Client: The target is a DUF3846 domain-containing protein from Streptomyces.

Target sequence: MATTPNAIWIDNGGYATRITLPADPEQRVTVNRAITNSSGMEAVDLGSRFTMWIDETGGMLGSHRRPDNDLATRLAHHYNVTGKIRGPVVITGPGLALLTEEGLDDVEYDLNANAFWGAP

Starting nanobody, numbered sequentially along the chain: QVQLVESGGGLVQPGGSLRLSCAASGFTISDYIMTWVRQAPGKGPEWIAVIFRDGRTKRTDSTKGRFTISRDNAKNTLYLQMTSLKPEDTALYYCVKLLTVIRIAEPLYRGPGTQVTVSS

Predicted complex (target, then binder):
């Protein structure tokens, strides 16, 4: 049975793909925390249309640092967000809004353009 | 097996027009984001135009609106209509199928390209 993707997951192994988050907002928060391997999430604005959800600790847990997420960092830099992104992340609309097909395509295009060719 | 074969390039005088074609096999082009990219000798690759799954298009400002991407889903073929050609448009032009599963180290699906040479 086919599922309708509604978000983008970017792992810290340099891999991104479309995923399906639950329609129920409470389940969506729980699943999003599990996917980002976090006990609390931080929202990073990517312009006005998209939000990158990262672990609220900035990728730090005591003296340990989560692995860099190069693909997520490149996407963030495209939206003029400086610094490194660490750990797995999820891309949604603001407030965990589900992405439309147009939104998925736009994020996917930005990821491809910044992963393989420098964006102007 | 995915294949992309570009054609329609050649030698043309400034002010001329060409239509490039990209015949795709092994996948349905309307299921993917498709792009045209060019590379001139000694320069990095330059994104020219993109067509999204829903038919929306975007194009680079550097061509000043002279190039138009389109597709014919019945023929599984991508096009680039080029008008008012200038010597700075001389390059190898190739089409690219964007990845839905993106990995930084994974090569993009592209064809061998078709040469466009604009010279008086």
């Amino acid at each position: 049975m086919a599922t309708t993707p509604n978000a983008i997951w970017i792992d810290n192994g340099g891999y991104a793909t479309r995923i399906t988050l639950p329609a129920d907002p409470e389940q969506r928060v729980t699943v999003n925390r599990a996917i980002t391997n976090s006990s609390g999430m931080e929202a990073v604005d990517l312009g006005s249309r998209f939000t990158m959800w990262i672990d609220e600790t900035g990728g730090m847990l005591g003296s340990h640092r989560r692995p860099d997420n190069d693909l997520a960092t490149r996407l963030a830099h495209h939206y003029n967000v400086t610094g490194k992104i660490r750990g797995p992340v999820v891309i949604t609309g603001p407030g965990l809004a589900l992405l439309t097909e147009e939104g998925l395509d736009d994020v996917e295009y930005d990821l491809n353009a910044n992963a393989f060719w420098g964006a102007p | 097996q995915v294949q992309l074969v570009e054609s329609g390039g050649g030698l043309v005088q400034p002010g001329g027009s060409l239509r490039l074609s990209c015949a795709a096999s092994g996948f349905t082009i309307s299921d993917y984001i498709m792009t045209w990219v060019r590379q001139a000798p000694g320069k990095g690759p330059e994104w020219i135009a993109v067509i999204f799954r829903d038919g929306r298009t975007k194009r680079t400002d550097s061509t000043k609106g002279r190039f138009t991407i389109s597709r014919d889903n019945a023929k599984n073929t991508l096009y680039l209509q080029m008008t008012s050609l200038k010597p700075e448009d001389t390059a190898l032009y190739y089409c690219v199928k964007l990845l839905t599963v993106i990995r930084i180290a994974e090569p993009l699906y592209r064809g061998p390209g078709t040469q466009v040479t604009v010279s008086s």

Consultant: All the structures and outcomes here are computed predictions, with no experimental check behind them.

Client: The binder's R103, in CDR3, rests against target Y15. Does R to G at position 103 do anything to binding at all?

Consultant: Yes, it is predicted to weaken it, and the mutant has no reliable placement on the target. Glycine removes the side chain that meets Y15 and probably loosens the loop. The starting design remains the parent sequence, meaning the best so far.

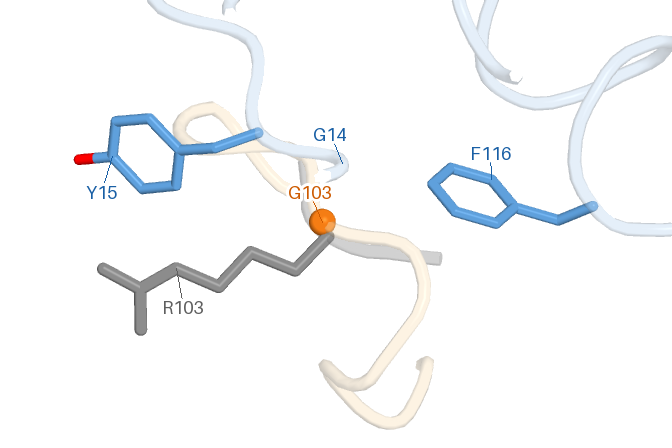
R to G at position 103 near target G14, Y15 and F116, with the old side chain gray, the new residue orange and target residues blue. Each close-up shows one of several predicted models, with close polar atoms joined by dashes; the text counts only contacts that most of the models share.

Client: In CDR2, K58 only grazes target D106. Would K to Y at position 58 hurt the binder's grip?

Consultant: Yes, it is expected to weaken binding. The binding geometry becomes uncertain, but giving up a positive charge beside an acidic helix is a plausible cost.

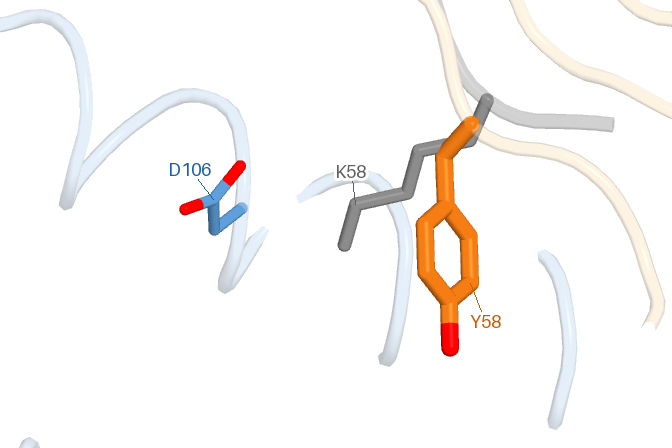
K to Y at position 58, beside target D106.

Client: Binder F52, also in CDR2, lies against D105 and Y109 on that target helix. What would you anticipate from F to I at position 52?

Consultant: A decline in predicted binding, with no dependable model of the complex. A branched side chain may be a poor substitute for a flat ring against Y109.

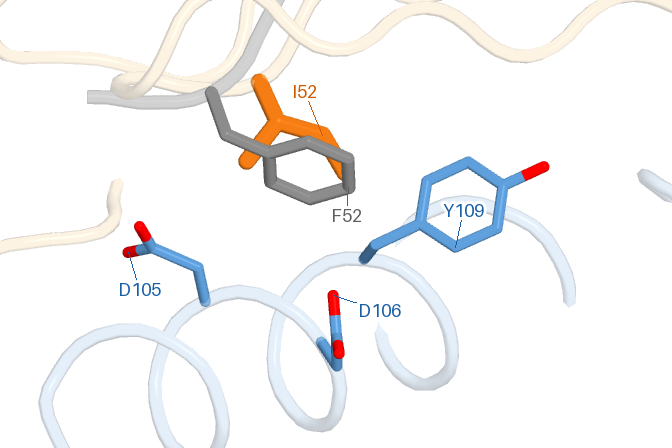
F to I at position 52, with target D105, D106 and Y109.

Client: Its neighbor R53 forms salt bridges with target D105 and E108, though it sits near the target's positive R18. Is R to Y at position 53 predicted to strengthen or weaken binding?

Consultant: To weaken it, and where the mutant sits is unclear. The salt bridges probably matter more than any relief from repulsion by R18.

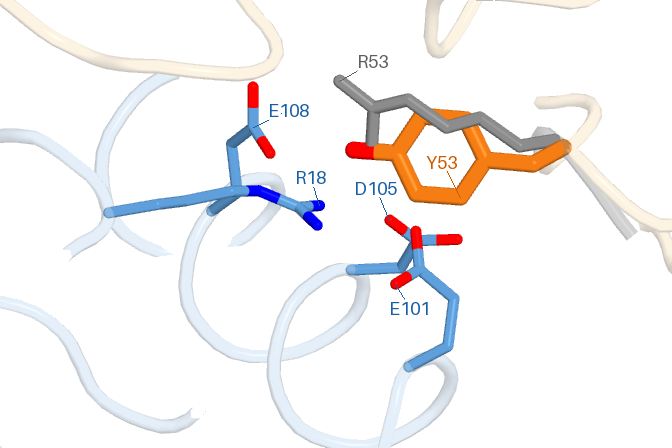
R to Y at position 53, overlaid on the parent's pose, with target R18, E101, D105 and E108.

Client: In CDR3, L99 touches target F116, and its backbone hydrogen-bonds to target N112. Does L to A at position 99 affect binding at all?

Consultant: Yes, modelled binding weakens, and no convincing arrangement emerges. Alanine keeps the same backbone groups, so the likelier loss is hydrophobic bulk that meets F116 or supports the loop.

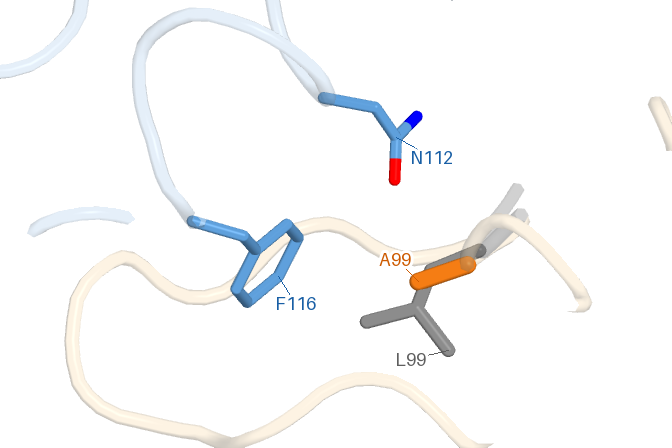
L to A at position 99, near target N112 and F116.

Client: R56 in CDR2 lies along target E102 and pairs with the charges of E102 and D106. Would R to V at position 56 hurt the grip?

Consultant: Yes, the prediction is weaker binding. The new contacts are uncertain, but short, uncharged valine cannot form those salt bridges, which likely explains it.

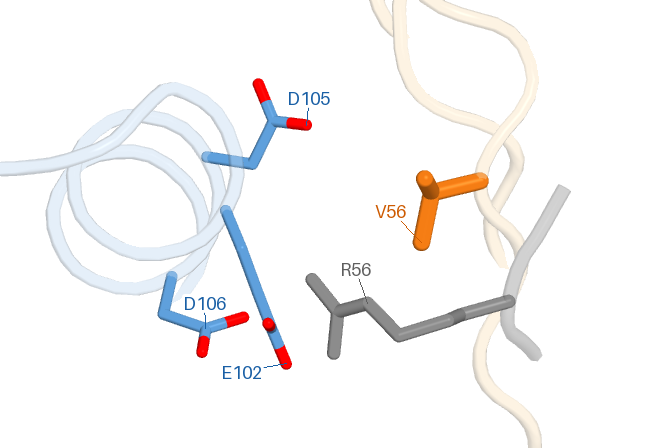
R to V at position 56, with target E102, D105 and D106.

Client: V50 in CDR2 sits against target Y109. What outcome would you expect from V to I at position 50?

Consultant: A predicted decline, without a trustworthy pose. The mutation adds just one carbon, so perhaps there is little spare room beside Y109.

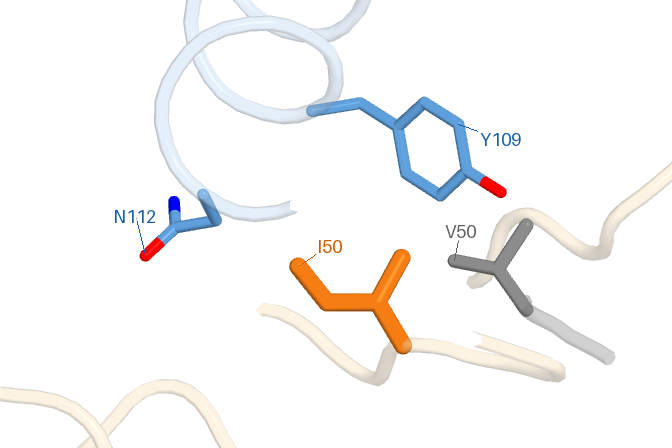
V to I at position 50, near target Y109 and N112.

Client: Back to binder F52, against target D105 and Y109. Is F to L at position 52 predicted to strengthen or weaken binding?

Consultant: It is predicted to weaken it. As with isoleucine, the placement is unresolved, suggesting that hydrophobicity alone is not enough here.

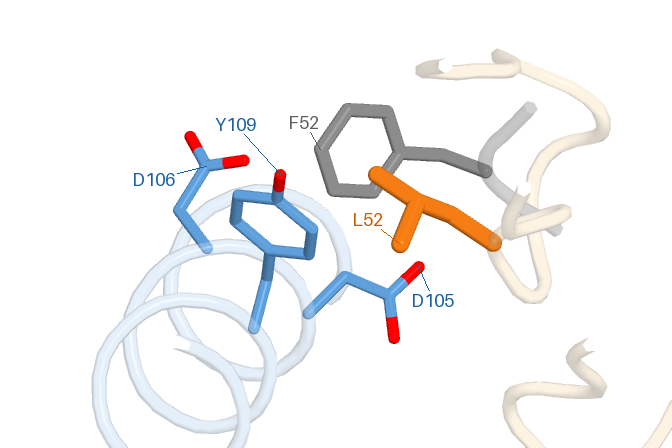
F to L at position 52, with target D105, D106 and Y109.

Client: L108 in CDR3 contacts F116 and W117 in a target loop. Does L to W at position 108 do anything to binding?

Consultant: Yes, computed binding is weaker, with no well-defined complex. Tryptophan may be too bulky beside those aromatic rings. The parent sequence is still the starting design.

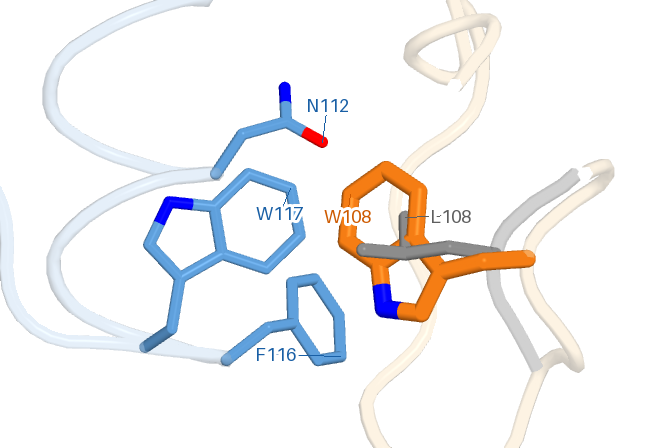
L to W at position 108, near target N112, F116 and W117.

Client: I104 in CDR3 makes a backbone-to-backbone hydrogen bond with target G14 and leans on target D70 and L71. Would I to L at position 104 hurt the grip?

Consultant: No, it is predicted to improve it. Leucine keeps the hydrogen bond and the L71 contact, leaves D70, and fits against target G14 and A115. Elsewhere, binder T35 meets target Y109 and binder W47 meets target N112. Binder I33 loses target E108, while binder D54 is no longer close to the like charge of target D105. Moving the branch away from the backbone may let the loop seat better. This mutant becomes the parent sequence.

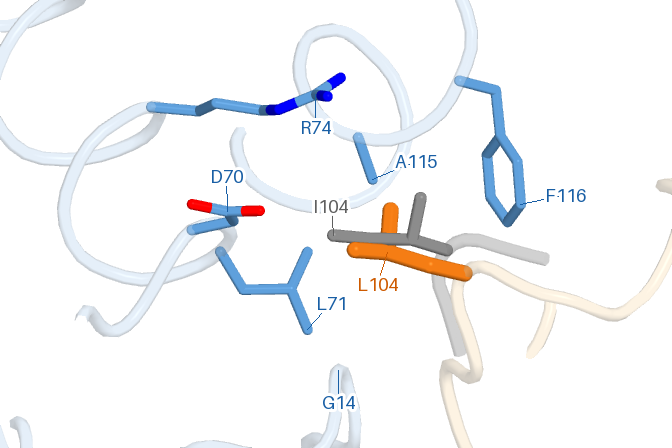
I to L at position 104, among target G14, D70, L71 and A115.

Client: In this parent, binder F52 still touches target D105 and Y109. What would you anticipate from F to W at position 52?

Consultant: A decline in modelled binding. Tryptophan keeps D105 but loses Y109, so the larger ring probably cannot settle where phenylalanine does. F52 stays.

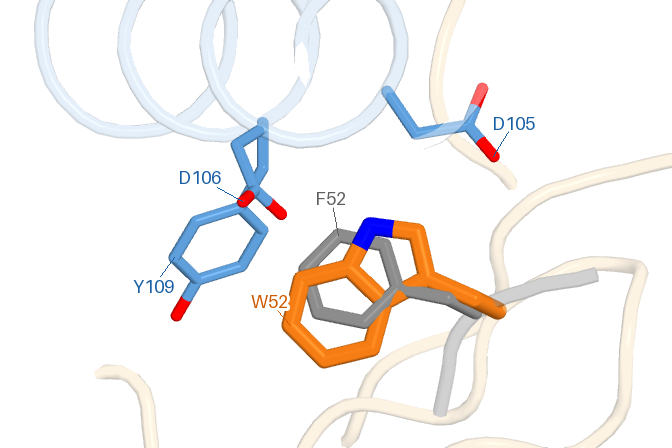
F to W at position 52, with target D105, D106 and Y109.

Client: Binder K58 now has a salt bridge to target D106 and lies near the target's positive R49. Is K to R at position 58 predicted to strengthen or weaken binding?

Consultant: To strengthen it. Arginine bridges target D106 and D110, lies against Y109 and is clear of R49, although binder T35 eases away from Y109. Its broad, charged tip seems suited to spanning acidic residues, which tyrosine's neutral ring would not do as well. The parent sequence takes on R58 alongside L104.

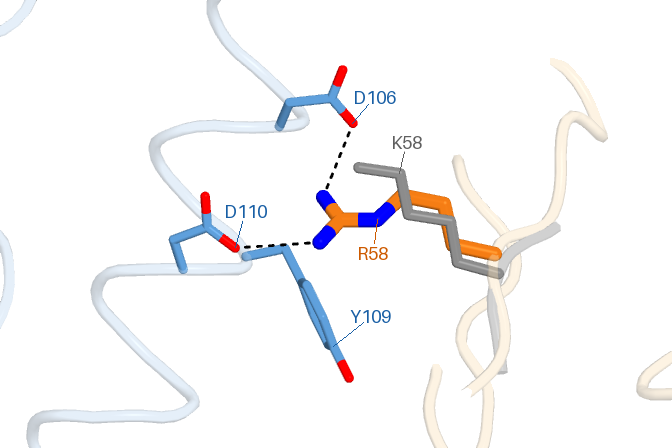
K to R at position 58, with target D106, Y109 and D110.

Client: That leaves T35 in CDR1 just brushing target Y109. Does T to W at position 35 change binding at all?

Consultant: Yes, it weakens predicted binding greatly, and the mutant cannot be placed with confidence. A light contact need not mean an empty pocket, and tryptophan may crowd the interface or the binder's own side chains. T35 stays.

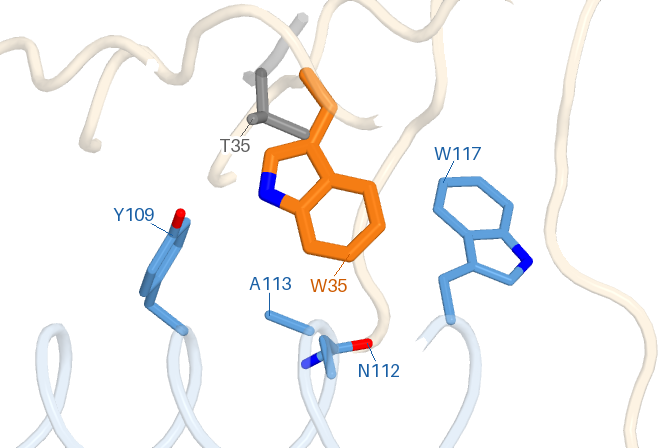
T to W at position 35, near target Y109, N112, A113 and W117.

Client: Binder L108 still rests on target F116 and W117. Would L to P at position 108 hurt the binder's hold?

Consultant: No, it is expected to improve it by a large margin. Proline keeps those contacts, binder P107 now reaches the same rings, and binder V96 meets W117. A compact residue that restricts the backbone may shape CDR3 around this patch, where tryptophan would crowd it. P108 joins the parent sequence.

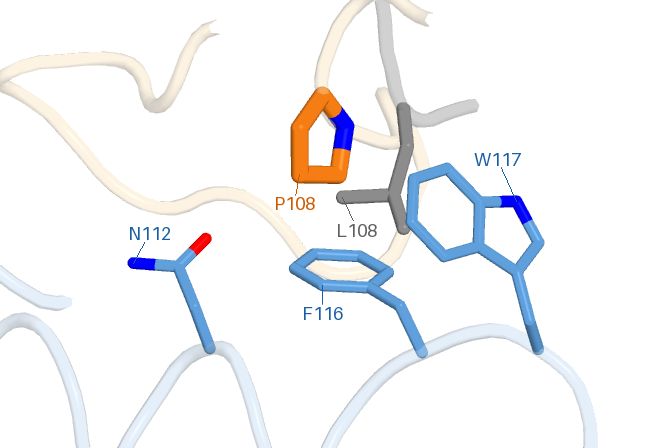
L to P at position 108, near target N112, F116 and W117.

Client: Binder R103 remains against target Y15. What outcome would you anticipate from R to W at position 103?

Consultant: A predicted decline. Tryptophan still touches Y15, and binder P45 loses target G118, but the contacts do not really explain the result. With glycine also worse, arginine's long, flexible, charged side chain may suit this spot. R103 stays.

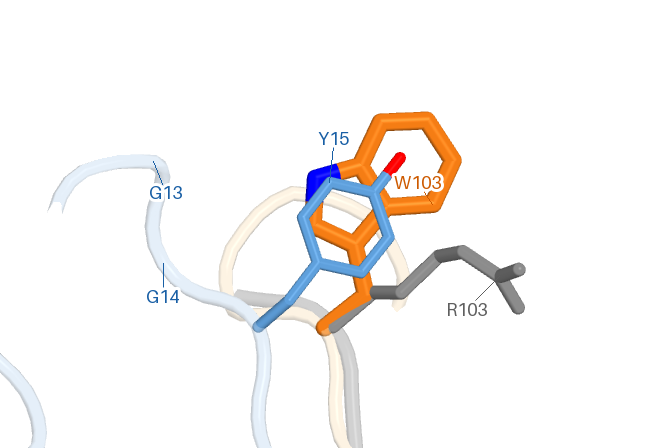
R to W at position 103, beside target G13, G14 and Y15.

Client: With binder F52 against target D105 and Y109, is F to V at position 52 predicted to strengthen or weaken binding?

Consultant: To weaken it sharply. Valine touches D105 but not Y109. Binder R58 also loses its salt bridge to target D106, and binder R56 its hydrogen bond to the backbone of target E102. Contacts gained by binder L99 with target N112 and F116 do not compensate. Taken with isoleucine, leucine and tryptophan, this suggests that phenylalanine's particular shape helps seat CDR2. The parent sequence is unchanged.

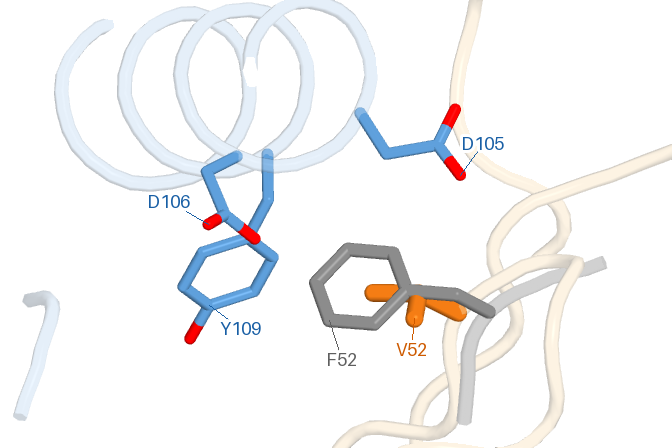
F to V at position 52, with target D105, D106 and Y109.

Client: Binder L104 touches target G14 and L71 and shares a backbone hydrogen bond with G14. Does L to D at position 104 do anything to binding?

Consultant: Yes, computed binding is far weaker. Aspartate keeps those contacts and gains a salt bridge to target R74, but sits near the negative target D70. Binder R56 loses its hydrogen bond to target E102, and binder R110 loses target W117. Repulsion and the cost of burying a charge beside L71 probably outweigh the new bridge, so L104 stays.

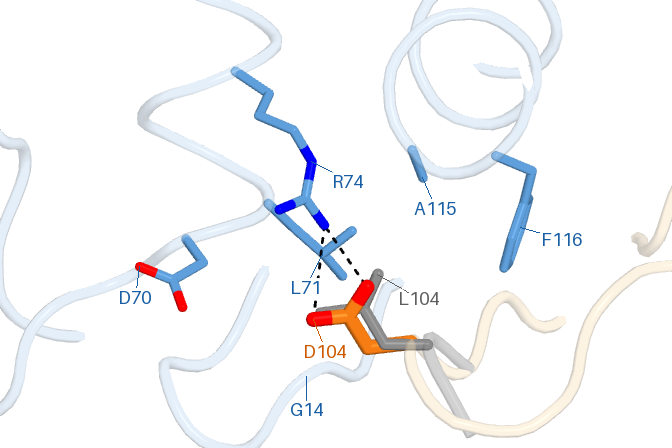
L to D at position 104, among target G14, D70, L71 and R74.

Client: Which design ranks best overall?

Consultant: The one combining K to R at position 58, I to L at position 104 and L to P at position 108. It is predicted to bind far better than the start, and its interface is modelled with confidence.

Its sequence: QVQLVESGGGLVQPGGSLRLSCAASGFTISDYIMTWVRQAPGKGPEWIAVIFRDGRTRRTDSTKGRFTISRDNAKNTLYLQMTSLKPEDTALYYCVKLLTVIRLAEPPYRGPGTQVTVSS

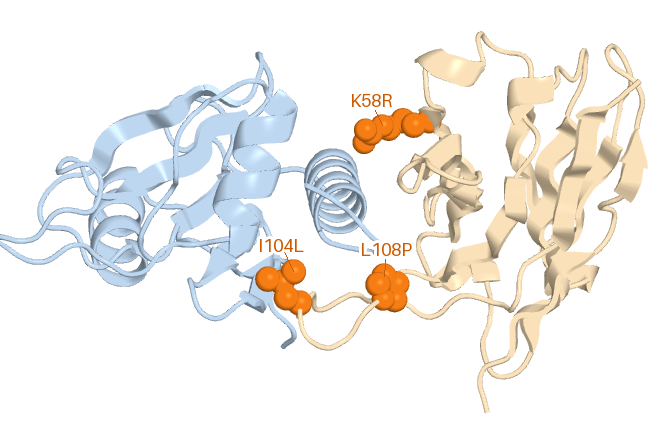
The whole final complex, with the target pale blue, the binder pale orange and the side chains that differ from the start as orange spheres.

Client: So what does this target want from a binder?

Consultant: Along the target's acidic helix, the predictions favor arginines at binder positions 53, 56 and 58, pairing with target E102, D105, D106, E108 and D110. Target Y109 on that helix is surrounded by binder W47, V50, F52, R58 and L98. Fit seems exacting there, with phenylalanine preferred at 52 and valine at 50.

At the target's strand, they favor backbone hydrogen bonds from binder I102 and L104 to target A16 and G14, with those hydrophobic side chains against target L71. Leucine is the preferred choice at 104, and arginine at 103 beside target Y15. Around target F116 and W117, they favor a compact proline at binder 108, next to P107, with binder P45, W47, V96 and R110 also enclosing W117.

They disfavor removing the CDR2 positive charges, trimming binder positions 99 or 103, placing aspartate at 104, and putting tryptophan at 35, 52, 103 or 108. Matching shape and charge does more for predicted binding here than adding bulk.